User: The target is a DUF1330 domain-containing protein from Alphaproteobacteria. Where does this antibody Fv sit on it?

Target: MAKGYIVGLITITDPEAYKPYMVQTSEIINSYGGRYLIRGGDKTVAEGEVSFDRVVVIEFDSIEKARAFYDDANYAETRKIRQNNSVGAILQVVGFDPT

Starting Fv: VH: EVQLQESGTELVKPGASVKISCKASGYTFTSYIMHWVKQRPEQGLEWIGYIDPKRGNAKYNEKFKVKATLTADQSSSTAYMQLNSLTSEDSAVYFCKRRLFGDTSIEYWGQGTTLTVSS VL: DIELTQSPSSLSASLGGKVTITCKASQDVGYGLGWYQHKPGKGPRLLIHYIDDLVPGIPSRFRGSGSGRDYSFSISNLEGGDIATYYCLQQDQTVTFGGGTKLEIK

Structure prediction before any mutation:
């Protein structure tokens, strides 16, 4: 019923070193049935001040699947690349179920 | 060390089925996706699909959705590809392959299984 | 499904020359674009991954470039050992090979 989301609010500090994370993470996400809704698309700040320059939103069929992706053993290794080459936050968000 | 050992050469008749194996060693089999690739000398390389050994789900290239079935056996650390309704177009070398996640992009390949479909 | 349109399908060039192969993706594949070499009687050999990063042991006369949907691969100082078919490949979530480019040297 309710979807689950991974929301990334980050700034990449070393784009060359970050490349393997983008490729490896997308395969792992796919294996959990995840779908990118936003993947570093251009953005305009309409209001306020933000400290990140890249937004990622990934939709999963449930919050349990989103959390399982995050806890995946391969992702545990792969996310070290992100942690070493970017700053920001990763959020695990329960989707709104209007029913 | 990581090794992927495929089943040996197969000679089969048209219309039959075959099941090709890829036995993994040197790593935790259930932690990594296994890909399958078809190689023909004159027609090139084609991705068939992958199997996730932990969850048992597979993804397929549309061209191969009907032709191939990918499975995995956790207890034997072996991935399988079954090819059905064989024709001469299925004669090829078939590879399993796996990537290392983390700081490296080293690919690991099986030695290849040569399938010959002839009457 | 993501499609890769590789051009040209065949090339003929001279020893010591340079060739360029292009690959157009049906959608943005991020950094998941690479290049394989396939020689008759041998298995495929990954030359370049992440668009422009050489695989360890591959000579720098092989080069990759591009972004978004448009990618290029070049070989300079052509040698007889470069006779092969070359494939672009994307491996972002799924895997697709291009149609291949057969290189011959005259």

Expert: The site is mostly helical, spanning Glu16 to Tyr32 and a patch around Asn74, with Tyr36 and Arg39 contributed by a strand. All structures and outcomes here are computed predictions, plausible but untested by experiment. Numbering is sequential along each chain. Antibody residues are marked VH or VL, and unmarked residues are the target's. Each candidate is built on and compared with the template, the best design so far.

User: What does VH T104K + VL Y31R do?

Expert: VH Thr104 grazes Gln24, and VL Tyr31 rests against Lys19 and Met22. The pair is expected to hurt badly. No reliable pose emerges, though arginine beside Lys19 may be repelled.

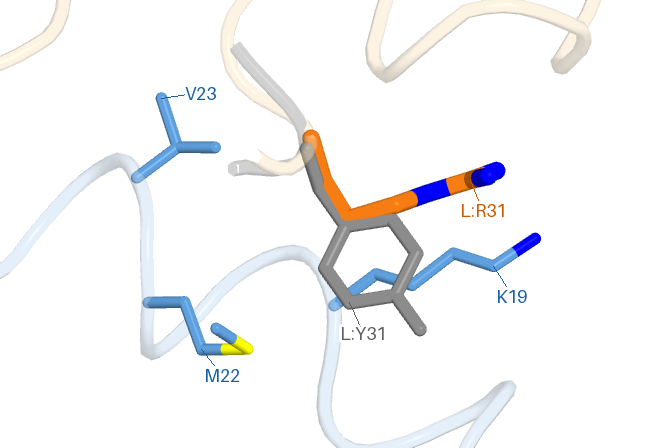
VL Y31R is shown near Lys19, Met22 and Val23, with the old side chain gray, the new one orange and target residues blue. The close-ups each come from a single predicted structure, whose polar contacts are dashed; only those that persist from model to model count as bonds in the text.

User: And VH Y50F + VL Q91E?

Expert: VH Tyr50 hydrogen-bonds to Asn30, while VL Gln91 brushes Val23. This candidate is computed to be unfavorable. Phenylalanine lies against Ser31 but lacks the hydroxyl for Asn30, a plausible cost, although the still-marginal glutamate could contribute.

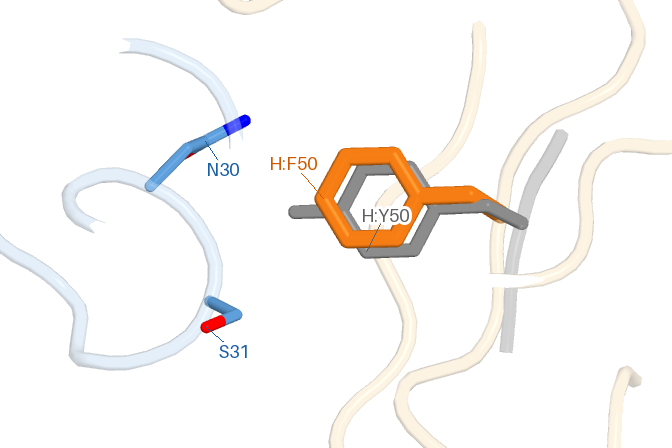
VH Y50F is shown with Asn30 and Ser31.

User: What about VH S31N + VH G102D + VH D103E + VL Y31R?

Expert: The backbones of VH Ser31 and VH Gly102 hydrogen-bond to Asn74 and Gln24, respectively. VH Asp103 skims Ile81, and VL Tyr31 covers Lys19 and Met22. These mutations are expected to hurt greatly. Without a dependable pose the cause is unclear, though VL Y31R is again a suspect.

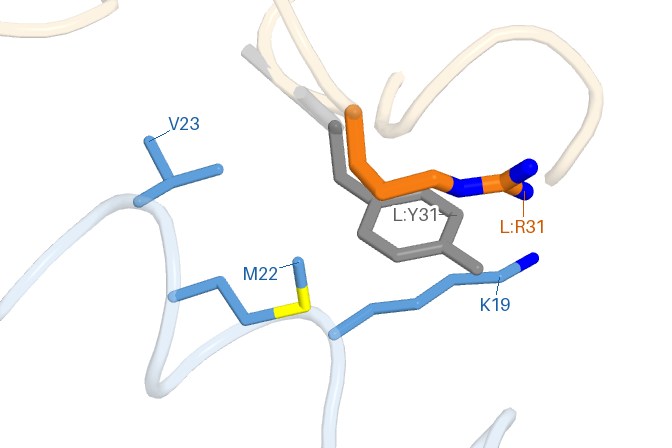
VL Y31R appears beside Lys19, Met22 and Val23.

User: How does VH S31L + VL G32W + VL D53K fare?

Expert: VH Ser31 bonds to Asn74, VL Gly32 just reaches Val23, and VL Asp53 forms a salt bridge with Lys19 near Glu16. The computed effect is strongly unfavorable, and the pose is uncertain. Tryptophan may crowd Val23, and lysine may repel Lys19.

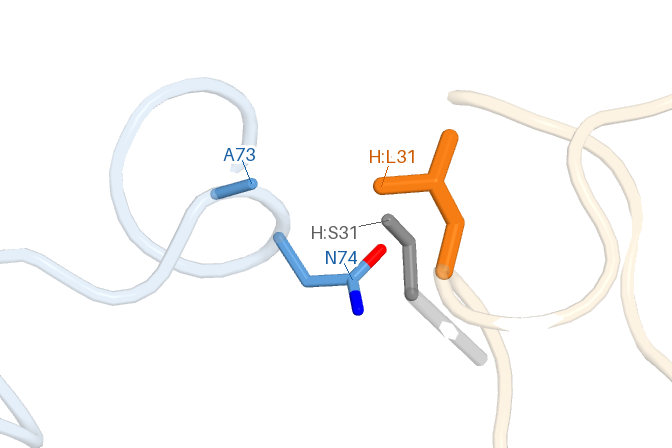
VH S31L is laid onto the template's pose beside Ala73 and Asn74.

User: What happens with VH F101L + VL G30E?

Expert: VH Phe101 sits against Gln24, Ile28 and Asn74, while VL Gly30 has no lasting contact. The pair is expected to help, and this becomes the template. Leucine only grazes Gln24, but glutamate now lies against Arg39. An acid beside that positive charge may outweigh the lost packing, though neither mutation is tried alone.

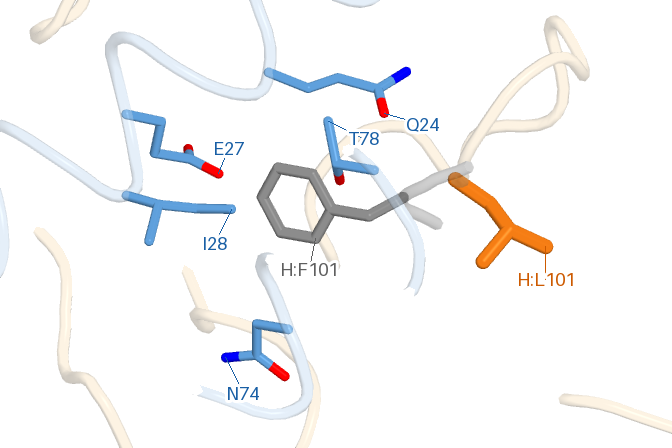
VH F101L is shown among Gln24, Ile28 and Asn74.

User: And VH I33F + VH K54R + VL Q91R?

Expert: VH Ile33 contacts Glu27. VH Lys54 lightly touches Asp72 and Ala73, as VL Gln91 does Val23 and Ser26. Computed to be favorable, all three mutations enter the template. VH Phe33 spans Glu27 and Ser31, VH Arg54 forms a salt bridge with Asp72 and leans on Ala73, and VL Arg91 stays peripheral. Broader packing and the new charge pair probably explain the gain.

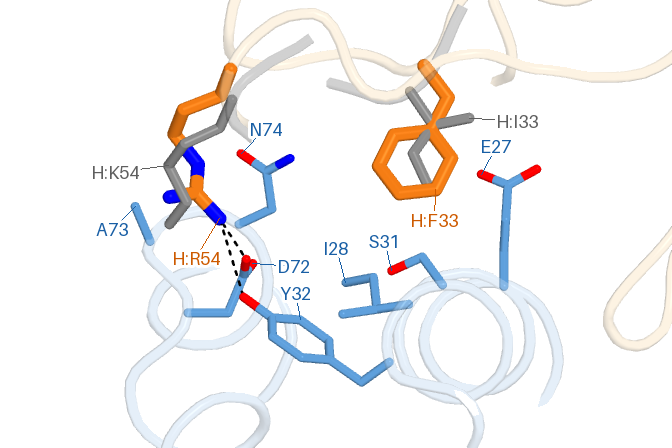
VH I33F + VH K54R is shown with Glu27, Ser31, Asp72 and Ala73.

User: What of VH R55G + VH R99K?

Expert: VH Arg55 hydrogen-bonds to Ser31 and Tyr32, and VH Arg99 lies against Glu27 in a salt bridge. This is expected to hurt severely. Lysine keeps the bridge, whereas glycine loses contact altogether, making VH R55G the likelier cause.

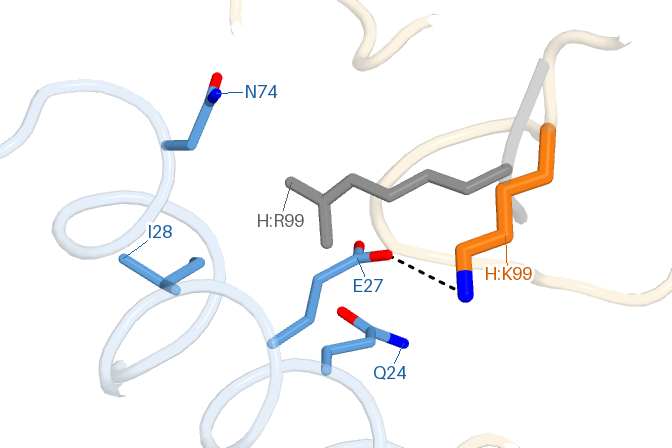
VH R99K appears with Gln24, Glu27 and Ile28.

User: How about VH Y50E + VH R55G + VH L101P + VH G102D?

Expert: VH Tyr50 bonds to Asn30 and Ser31, VH Arg55 to Ser31 and Tyr32, and VH Gly102 to Gln24. VH Leu101 skims Gln24 and Thr78. The set is computed to be very unfavorable. Those hydrogen bonds disappear, proline merely brushes Gln24, and the new glutamate presses against Glu27, probably adding repulsion.

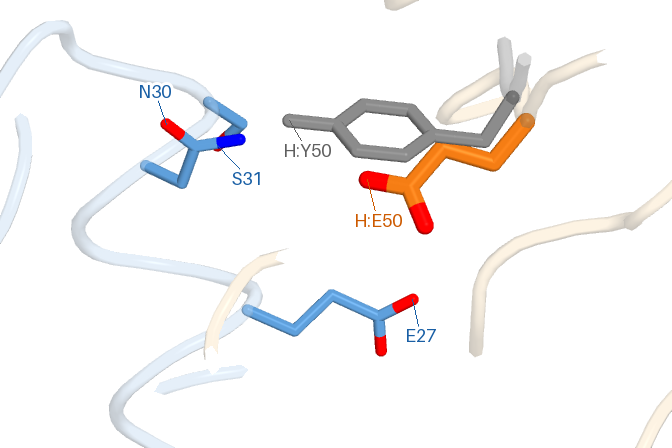
VH Y50E is shown with Glu27, Asn30 and Ser31.

User: And VH F33V + VH R54Y + VH G102I?

Expert: VH Phe33 covers Glu27 and Ser31, VH Arg54 pairs with Asp72, and VH Gly102 bonds to Gln24. Replacing them is expected to hurt substantially. No trustworthy pose results, but valine offers less surface, tyrosine cannot form the salt bridge, and isoleucine might distort the loop.

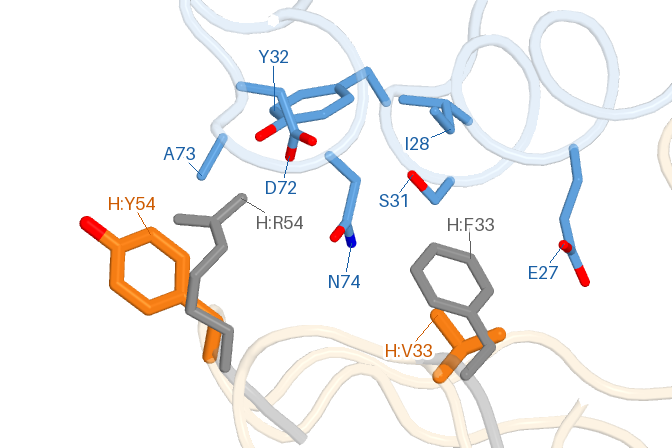
VH F33V + VH R54Y appears near Glu27, Ser31, Asp72 and Ala73.

User: What does VL Y31S + VL Y50R do?

Expert: VL Tyr31 rests on Lys19 and Met22, and VL Tyr50 on Lys19, Pro20 and Val23. The computed outcome is highly unfavorable. Arginine pairs with Glu16 and still contacts Lys19, but serine only grazes Val23, and VL Asp53 loses its bridge to Lys19. The new charge pair apparently cannot replace two rings on this largely nonpolar patch.

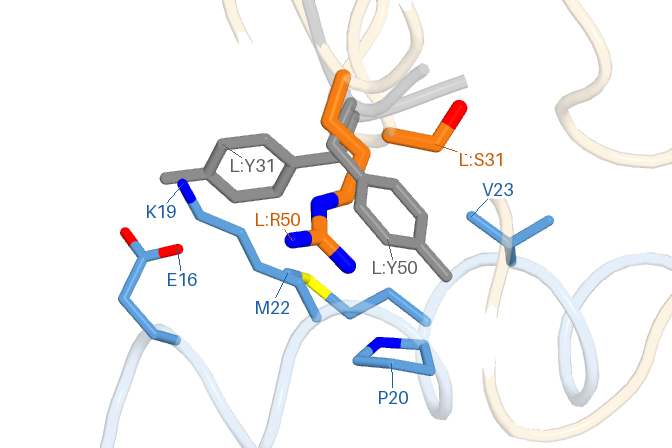
VL Y31S + VL Y50R is shown with Glu16, Lys19, Pro20, Met22 and Val23.

User: What about VH R54F + VH R99S + VH L100K + VL Y50E?

Expert: VH Arg54 pairs with Asp72 and VH Arg99 with Glu27. VH Leu100 brushes Gln24, and VL Tyr50 covers Lys19, Pro20 and Val23. Together the mutations are expected to hurt badly. The Fv cannot be placed reliably, so contacts cannot show which loss matters.

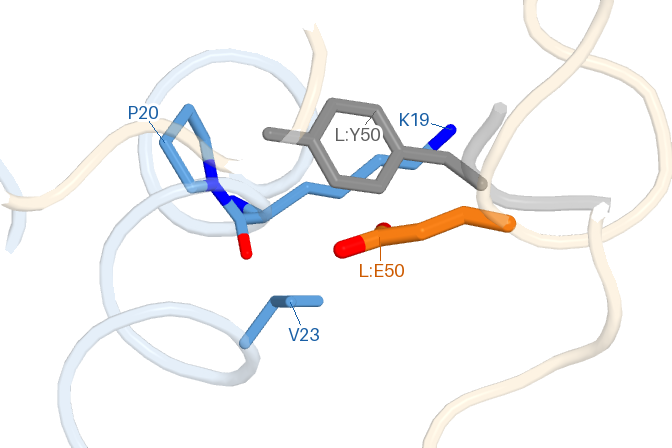
VL Y50E is laid onto the template's pose beside Lys19, Pro20 and Val23.

User: And VH R55N + VL Y50P + VL D53R?

Expert: VH Arg55 bonds to Ser31 and Tyr32, VL Tyr50 covers the Pro20 patch, and VL Asp53 pairs with Lys19. This candidate is computed to be strongly unfavorable. Asparagine keeps only a bond to Tyr32, proline loses contact, and the new arginine pairs with Glu16. Again, reaching Glu16 seems poor compensation.

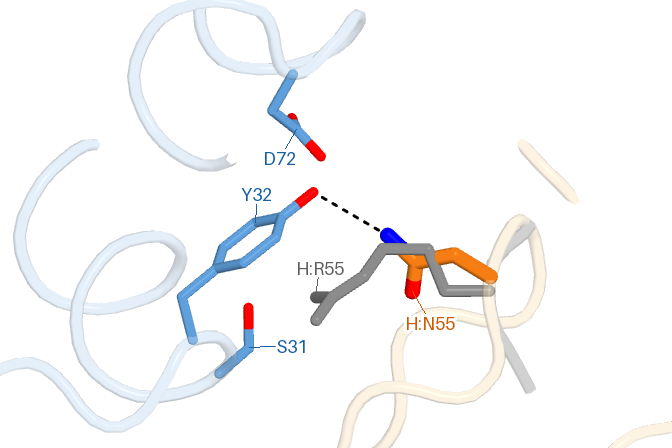
VH R55N is shown with Ser31, Tyr32 and Asp72.

User: How does VH F33L + VH L100G + VL Y31N fare?

Expert: VH Phe33 meets Glu27 and Ser31, VH Leu100 skims Gln24, and VL Tyr31 meets Lys19 and Met22. The combination is expected to hurt. VH Leu33 keeps both partners, but glycine loses contact, asparagine misses Met22, and VH Arg54 leaves Ala73. Thinner packing is the likely cost.

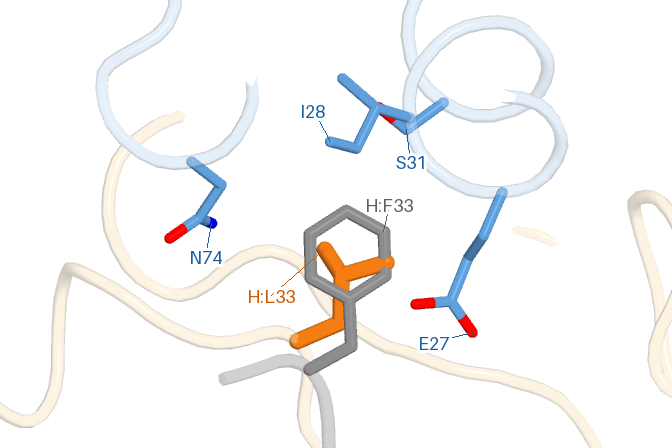
VH F33L appears among Glu27, Ile28, Ser31 and Asn74.

User: What happens with VH D52V + VH N57D + VH R99P + VL G32A?

Expert: VH Asp52 sits near the like-charged Asp72, VH Asn57 bonds to Ser31's backbone, VH Arg99 pairs with Glu27, and VL Gly32 grazes Val23. The set is computed to be favorable and joins the template. Alanine settles against Val23, VH Phe33 extends to Ile28 and Asn74, and the VH Thr30 backbone bonds to Asn74. VH Asp57 and VH Pro99 hardly touch the target. Closer packing and relief of repulsion by valine may outweigh the lost hydrogen bond and salt bridge.

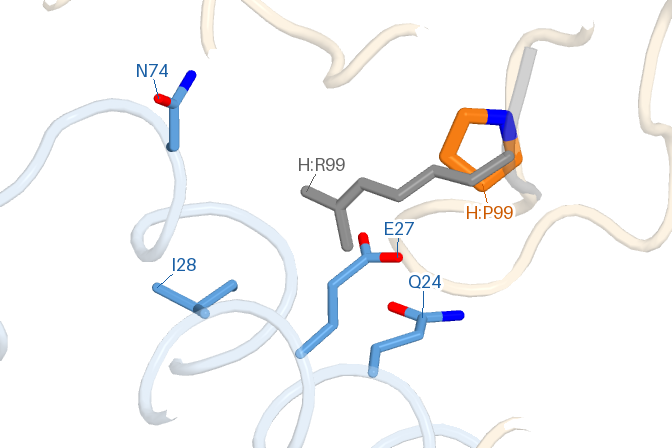
VH R99P is shown with Gln24, Glu27, Ile28 and Asn74.

User: And VH L100G + VL T94L?

Expert: VH Leu100 brushes Gln24, and VL Thr94 brushes Asn30. The computed effect is about neutral, so the template stays. Both replacements remain marginal, and bonds gained and lost elsewhere may cancel.

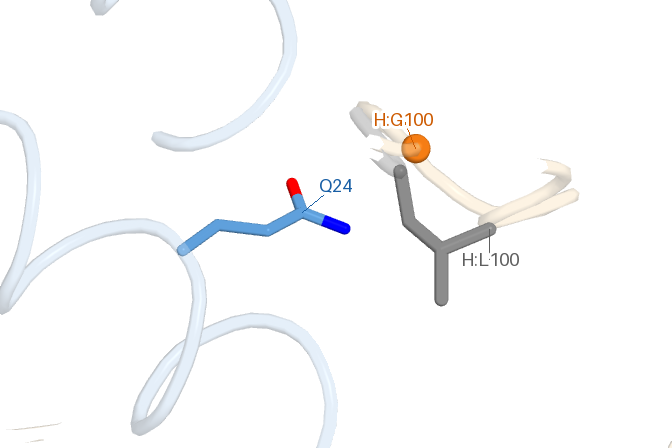
VH L100G appears beside Gln24.

User: Which design is best overall?

Expert: It carries VH I33F + VH D52V + VH K54R + VH N57D + VH R99P + VH F101L + VL G30E + VL G32A + VL Q91R. Together these are expected to help greatly relative to the start, and the interface is confidently predicted.

Final Fv: VH: EVQLQESGTELVKPGASVKISCKASGYTFTSYFMHWVKQRPEQGLEWIGYIVPRRGDAKYNEKFKVKATLTADQSSSTAYMQLNSLTSEDSAVYFCKRPLLGDTSIEYWGQGTTLTVSS VL: DIELTQSPSSLSASLGGKVTITCKASQDVEYALGWYQHKPGKGPRLLIHYIDDLVPGIPSRFRGSGSGRDYSFSISNLEGGDIATYYCLQRDQTVTFGGGTKLEIK

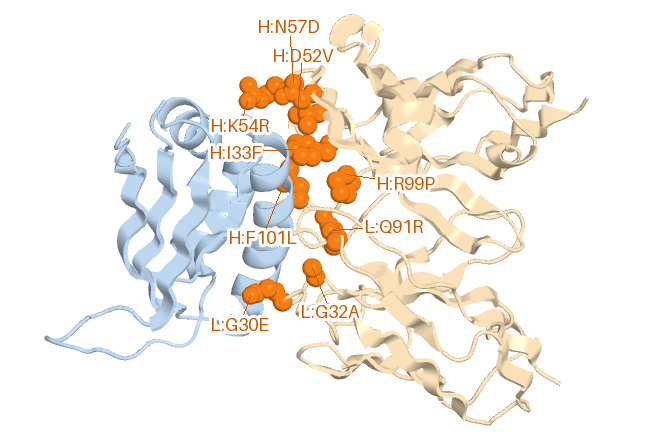
The final complex shows the target in pale blue, the binder in pale orange and the changed side chains as orange spheres.

User: What does this target want from a binder?

Expert: The predictions favor aromatic rings along the helix: VL Tyr31 and VL Tyr50 between Lys19 and Val23, VH Phe33 over Glu27 and Ile28, and VH Tyr50 with its hydroxyl toward Asn30. They also favor complementary charges, with VH Arg54 and VH Arg55 near Asp72, VL Asp52 and VL Asp53 at Lys19, and VL Glu30 and VL Asp92 at Arg39. Small residues seem to suit VL Ala32 and VH Gly102's positions, while VH His35 and VL Gln93, never varied, hydrogen-bond to Glu27 and Ser26.

They disfavor removing those rings or arginines, crowding the small positions, and placing like charges against Glu27 or Lys19. Because every candidate combines mutations, each preference at a single position remains an inference.